Client: The target is the copper chaperone CopZ from Planococcaceae: MIQPIKLHVEGMTCGHCVKAVHDRVKAFDAVDEVDVHLETGEVDIEFDPEAVEIREIIAAIEDEGYKVKTF

My starting antibody Fv, numbered sequentially along each chain, is: VH: QVQLVQSGAEVKKPGASVKVSCKASGYTFIGNPMHWVRQAPGQGLEWIGKIDTGDDETHFNQKFEDRATLTVDRSTSTVYMELSSLRSEDTAVYYCAKEMNFSLAYWGQGTTVTVSS VL: DIQMTQSPSSLSASVGDRVTITCRTSGNVNNLLAWYQQKPGKAPKLLIYNANNLADAVPSRFSGSGSGTDYTLTISSLQPEDFATYYCQHKYRRLFTFGGGTKVEIK

The predicted pose of the binder on its target:
């Protein structure tokens, strides 16, 4: 039920950016954990895909002004 | 280089409290979970709990929930673990560890806590 | 609450042997399972994360396998530096649990 995913997020350049992404993603009730790695641009997320679609989380990150790499 | 440097060894009496620090460097501290794990002499690893350094949210092994407190000082990139109402069975090496890829990739050097009458 | 059984608790082996260690969980941990090596007086070292991914700088003789409730650490050809205690650890709903450990001793 709870499922891990790794996203690559471009445009994070400082600790404030990390906190903005962390807080926005963690605001989803369906997200159990988020871990933002500024150094690689990776964002590790545990979430319930029956309660939220990953595209909603991606949209929220992009609303903060960052781009989620789709390949 | 990721480094986790812990405070020095402690000797305590039963009933006292201990506070161990873990100073992080070499990575972006905010938003990365920090864990605490202990190991009694001759025993296995025991997970105590973790704190999200972005919002202070904590989760604990039920065994420790009533006695353990985790706090963060973001200005110094330091996490503290406090364990109260100490008993002799709390004698152990206490480690902090940084989560990465949903596992504990980086570990502090350990802090020996001895509880004896 | 997810229970975990690591087996065996100890084993004796010779240099060059193939060694397998198992962890069994009472429920599906969705491959959020890690393996650690610990030598006396040292902090544990991560070997495998997410069931089968080799951590940085870990020799390729170490491998992880399994899914669901059954997981295995394999050392394909035991080396002298591999005599240590090994732990599995799973993550479930924000909580971490370690296995009881497996001591690998020289025969």
């Amino acid at each position: 039920m709870i499922q891990p995913i790794k996203l690559h997020v471009e445009g994070m350049t400082c600790g404030h950016c990390v906190k903005a992404v962390h807080d926005r993603v963690k605001a989803f009730d369906a997200v159990d954990e988020v871990d933002v790695h500024l150094e690689t641009g990776e964002v590790d997320i545990e979430f319930d895909p029956e309660a939220v679609e990953i595209r909603e989380i991606i949209a929220a990150i992009e609303d903060e002004g960052y781009k989620v790499k789709t390949f | 280089q990721v480094q986790l440097v812990q405070s020095g060894a402690e000797v305590k009496k039963p009933g006292a409290s201990v506070k161990v620090s873990c100073k992080a460097s070499g990575y972006t501290f905010i938003g990365n979970p920090m864990h605490w794990v202990r190991q009694a002499p001759g025993q296995g690893l025991e997970w105590i709990g973790k704190i999200d350094t972005g919002d202070d949210e904590t989760h604990f092994n039920q065994k420790f929930e009533d006695r353990a407190t985790l706090t963060v000082d973001r200005s110094t990139s330091t996490v503290y673990m406090e364990l109260s109402s100490l008993r002799s069975e709390d004698t152990a090496v206490y480690y902090c560890a940084k989560e990465m890829n949903f596992s504990l990739a980086y570990w502090g050097q350990g802090t020996t806590v001895t509880v004896s009458s | 609450d997810i229970q975990m059984t690591q087996s065996p608790s100890s084993l004796s082996a010779s240099v060059g042997d193939r060694v397998t260690i198992t962890c069994r969980t009472s429920g599906n941990v969705n491959n959020l399972l890690a393996w650690y090596q610990q030598k006396p007086g040292k902090a544990p070292k991560l070997l495998i994360y997410n069931a089968n991914n080799l951590a940085d700088a870990v020799p390729s003789r170490f491998s992880g396998s399994g899914s669901g409730t059954d997981y295995t650490l394999t050392i394909s050809s035991l080396q002298p530096e591999d005599f240590a205690t090994y732990y599995c650890q799973h993550k479930y709903r924000r909580l971490f649990t370690f296995g009881g450990g497996t001591k690998v001793e020289i025969k």

Consultant: None of these binders has been made or assayed, so every structure and binding effect here is a prediction.

Client: What does VH E57S, in CDR-H2, do?

Consultant: It ranks worse than the parent, meaning the best design so far. VH E57 forms a salt bridge with target K26, which a short, neutral serine cannot reproduce. The variant has no reliable bound structure, so blaming the lost charge is an inference.

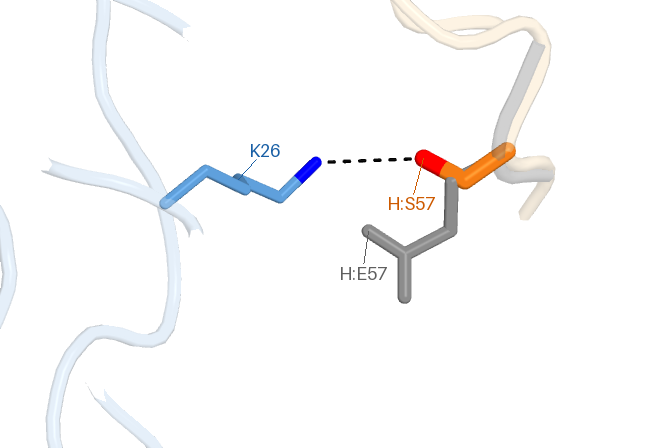
VH E57S beside target K26, with the old side chain gray, the new one orange and the target blue. In every panel, a dashed line is a polar contact in that particular model; the text goes by what most predictions agree on, which may be fewer bonds.

Client: And VH E57K?

Consultant: Predicted affinity falls, again without a dependable model of the complex. Lysine would put a positive charge beside target K26. Both replacements remove the acid, which suggests the salt bridge matters, and E57 stays.

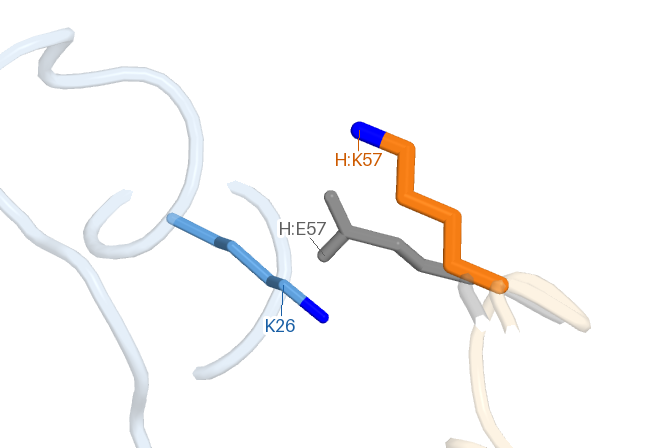
VH E57K near target K26.

Client: How does VL R93I fare in CDR-L3?

Consultant: Computed binding goes down. The arginine lies against target I2 and pairs with target D32. Isoleucine could offer a nonpolar contact but no charge, a likely cause, although the variant's placement is uncertain.

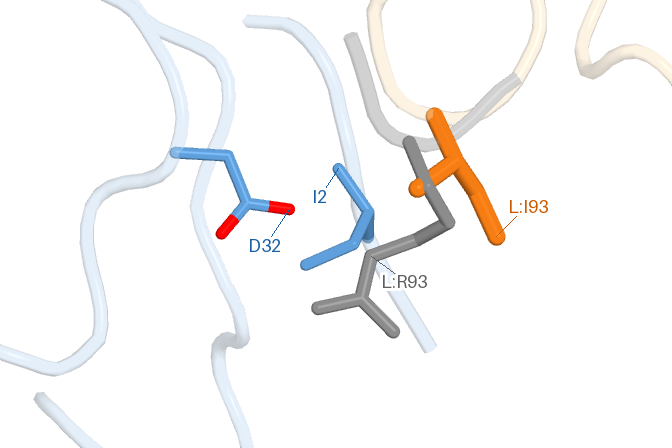
VL R93I with target I2 and D32.

Client: What about VL F96M, in the same loop?

Consultant: That is a large predicted gain, and it becomes the parent. Neither side chain touches the target consistently. Elsewhere, VH G31 gains a backbone-to-backbone hydrogen bond with target V36, and the VH N101 backbone bonds to target D44, though VH E99 also comes near the like-charged target E46. The flexible methionine may let the loops settle differently, but its own contacts do not explain the result.

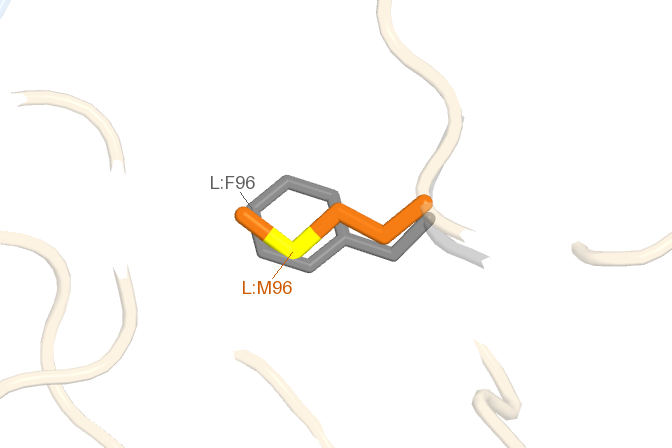
VL F96M, with no target residue near enough to draw.

Client: With that carried forward, what happens with VH N32W in CDR-H1?

Consultant: The modelled interface deteriorates sharply. The asparagine hydrogen bonds to target D35 and the backbone of target V36. Tryptophan is probably too bulky to preserve that arrangement, and no trustworthy binding geometry emerges.

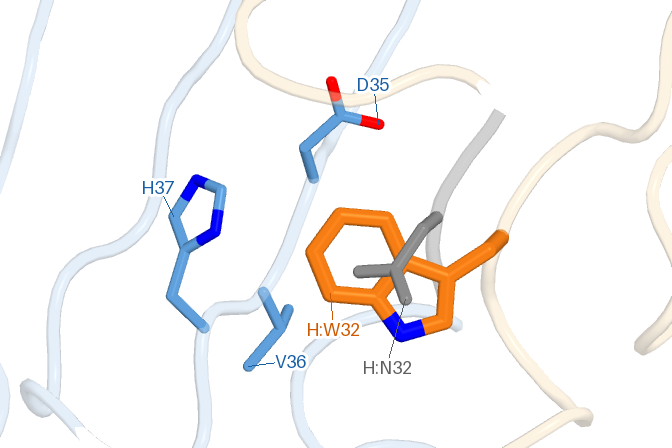
VH N32W alongside target D35, V36 and H37.

Client: And VL L32D, in CDR-L1?

Consultant: It ranks far worse. Leucine rests against target P4, whereas aspartate gives up that contact and sits near target E46, where the negative charges presumably repel. VH I30 also loses touch with target K19.

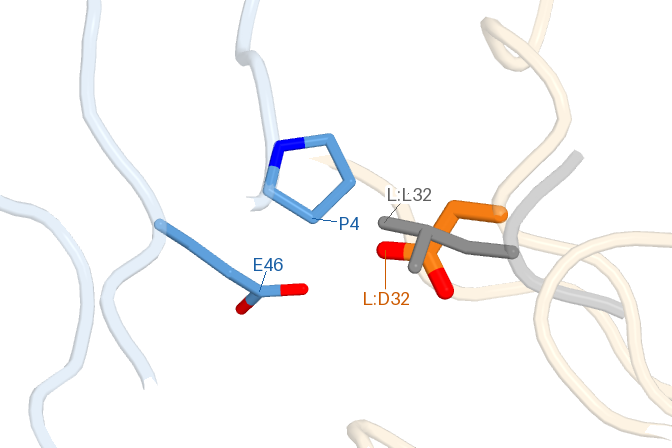
VL L32D with target P4 and E46.

Client: What does VH D55F do in CDR-H2?

Consultant: Predicted affinity falls steeply. The aspartate touches target H22 and makes a salt bridge with target K26. The variant cannot be positioned with confidence, but a large uncharged ring seems a poor partner for this polar helix face.

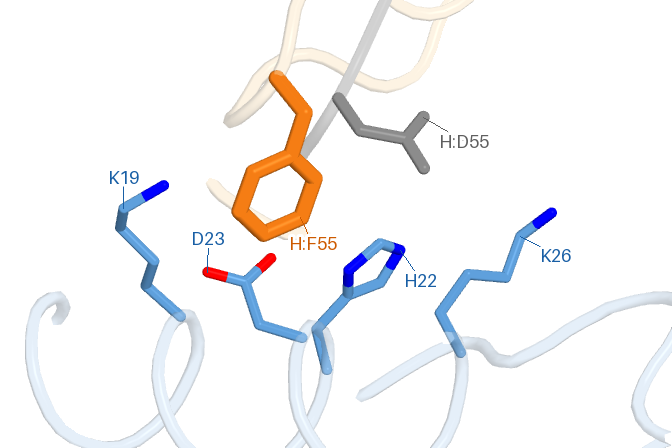
VH D55F near target K19, H22, D23 and K26.

Client: How about VL N30Y in CDR-L1?

Consultant: A large predicted loss follows. Asparagine hydrogen bonds to the backbone of target I2. The much longer tyrosine probably cannot make that close contact, though there is no reliable structure to confirm it.

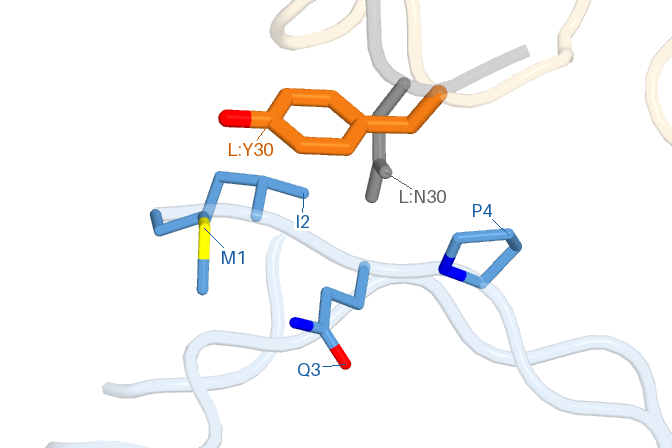
VL N30Y beside target M1, I2, Q3 and P4.

Client: What comes of VH P33R in CDR-H1?

Consultant: It ranks about level with the parent and is not kept. Proline touches target E33 and D35. Arginine leaves D35, but adds a salt bridge to E33 and a hydrogen bond to the target V34 backbone. VL R94 gains contact with target E33, and VH E99 is no longer near target D35. However, VH I30 loses target K19 and VH G31 loses its bond to target V36, so the changes may cancel.

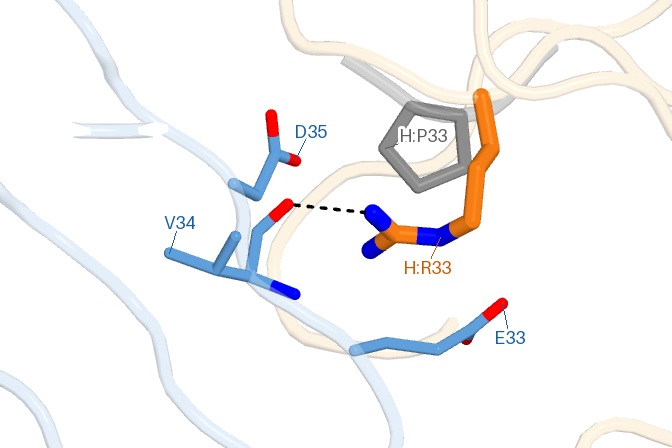
VH P33R with target E33, V34 and D35.

Client: And VH E99Q, in CDR-H3?

Consultant: Computed binding goes up, making this the new parent. The glutamate sits close to target E33, D35 and E46, all acidic. Glutamine has a similar shape without the charge, and hydrogen bonds to E33. Relief of repulsion likely outweighs the lost contacts of VH I30 with target K19 and VL K91 with target E46, where the salt bridge survives.

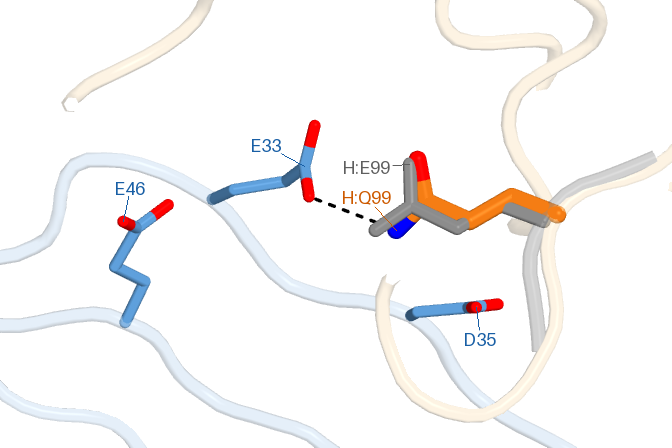
VH E99Q among target E33, D35 and E46.

Client: What does the step to VH G54Y in CDR-H2 bring?

Consultant: The design ranks much worse. Glycine bonds to target K19 through its backbone. Tyrosine also bonds to K19 and leans on it and target H22, while VH F102, VL N30 and VL L32 gain contacts elsewhere. Yet VH D52 loses its hold on H22, and VH G31 its bond to target V36. The ring apparently displaces interactions worth more than those it adds.

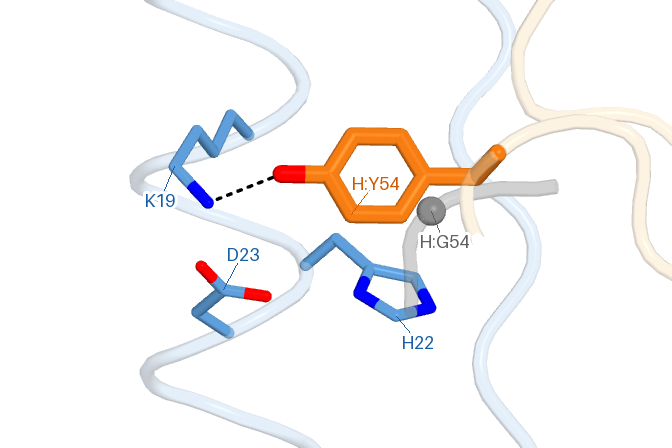
VH G54Y with target K19, H22 and D23.

Client: How does VH F102M do in CDR-H3?

Consultant: Predicted affinity falls. Phenylalanine covers target P4, D44 and I45, while methionine keeps D44 and I45 but trades P4 for E46. VH N32 and Q99 gain contacts with target D35, without making up the difference. A flat ring probably fits this strand surface better.

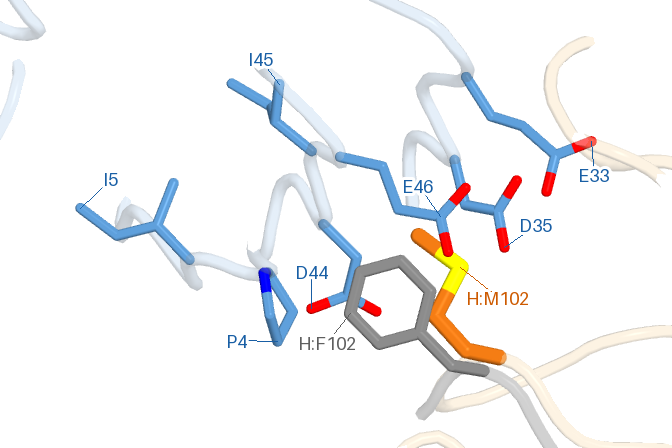
VH F102M with target P4, I5, E33, D35, D44, I45 and E46.

Client: And VH D52I, in CDR-H2?

Consultant: Computed binding drops a long way, and the bound arrangement becomes uncertain. The aspartate nestles against target H22, hydrogen bonds to it and pairs with target K26. Isoleucine can supply neither polar interaction, which plausibly explains the loss.

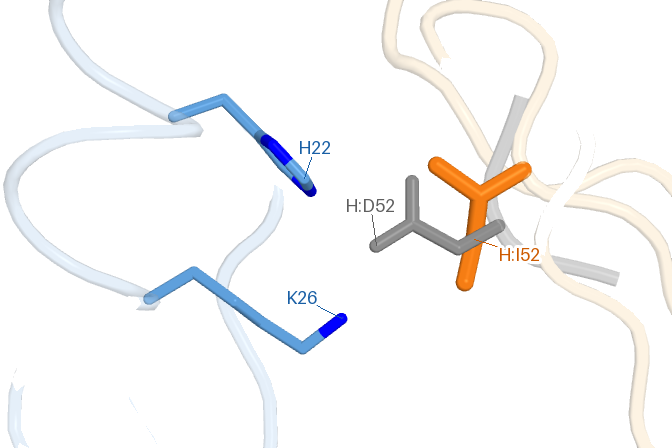
VH D52I beside target H22 and K26.

Client: What about VH P33L?

Consultant: The modelled interface improves greatly, and this becomes the parent. Proline now touches only target D35, whereas leucine spans target E33 and D35. VH K98 also gains a hydrogen bond to target H37. Leucine seems to fill the space without costing nearby contacts as arginine did, although arginine was tried on an earlier parent.

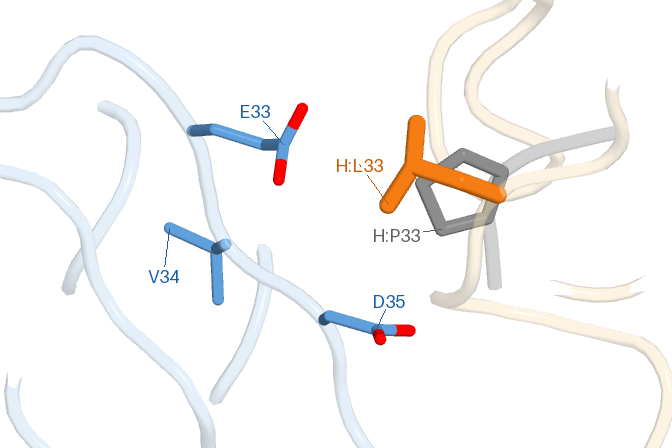
VH P33L with target E33, V34 and D35.

Client: What does VH T28E do in CDR-H1?

Consultant: Predicted affinity is essentially unchanged, so threonine stays. Both residues touch target L38 and bond to target E39 through their backbone. Glutamate loses the side-chain hydrogen bond to E39 but reaches target G15 and V18, apparently an even trade.

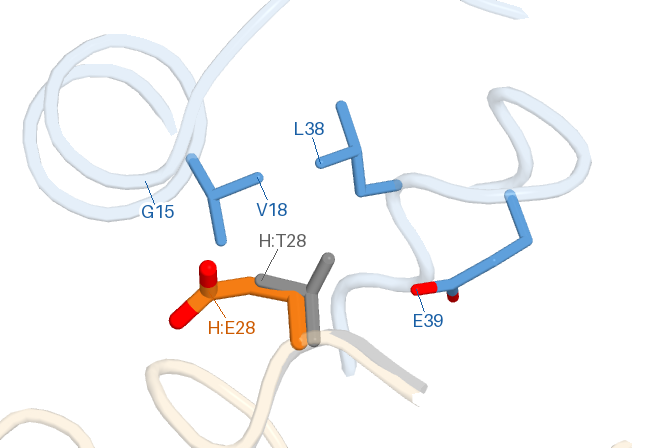
VH T28E near target G15, V18, L38 and E39.

Client: And VH G31L, in that loop?

Consultant: It is a predicted loss. Leucine reaches target V18, K19 and H22, and VH N32 gains a hydrogen bond to target D35. But glycine's backbone bond to target V36 disappears, as does the bond from VH K98 to target H37. Glycine probably lets the loop approach the strand more closely.

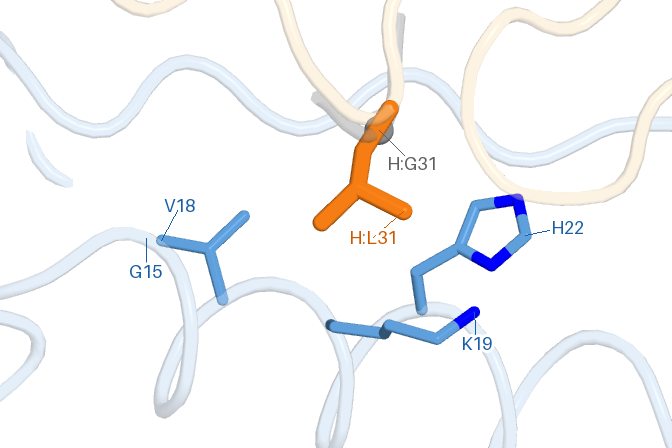
VH G31L with target G15, V18, K19 and H22.

Client: How does its neighbour VH I30V compare?

Consultant: Computed binding holds about steady, and the parent is retained. Both side chains rest on target K19, so isoleucine's extra carbon appears to add little.

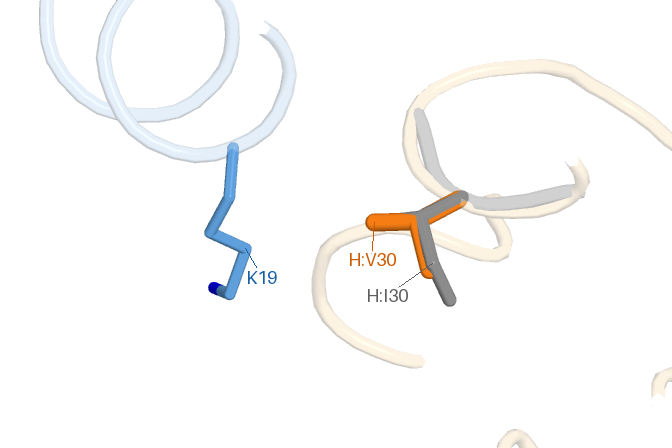
VH I30V beside target K19.

Client: Which design is best overall?

Consultant: The one carrying VL F96M, VH E99Q and VH P33L. It ranks far better than the start, with a confidently modelled interface.

Its sequence is: VH: QVQLVQSGAEVKKPGASVKVSCKASGYTFIGNLMHWVRQAPGQGLEWIGKIDTGDDETHFNQKFEDRATLTVDRSTSTVYMELSSLRSEDTAVYYCAKQMNFSLAYWGQGTTVTVSS VL: DIQMTQSPSSLSASVGDRVTITCRTSGNVNNLLAWYQQKPGKAPKLLIYNANNLADAVPSRFSGSGSGTDYTLTISSLQPEDFATYYCQHKYRRLMTFGGGTKVEIK

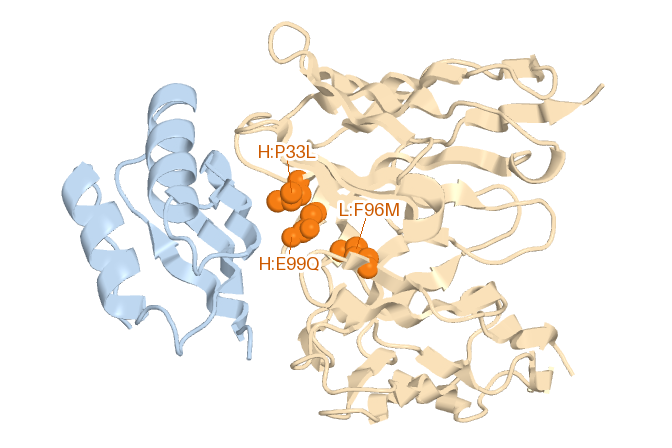
The final complex, with the target pale blue, the binder pale orange and side chains that differ from the start as orange spheres.

Client: So what does this target want from a binder?

Consultant: The predictions favor acids at VH 52, 55 and 57, facing target H22 and K26. Around target D32, E33, D35 and E46, they favor the positive VH K50 and VL K91, R93 and R94, though only R93 was varied, with neutral glutamine at VH 99 and leucine at VH 33.

Target P4 suits the nonpolar VL L32 and aromatic VH F102. Glycines at VH 31 and 54 and asparagines at VH 32 and VL 30 preserve hydrogen bonds involving the backbone. Methionine is favored at VL 96, apparently indirectly, while VH 28 and 30 tolerate the substitutions tried.

The models argue against acids beside the target's acidic strands, removing charged partners of target K26 or D32, and bulky side chains where loops approach closely, even when they add contacts.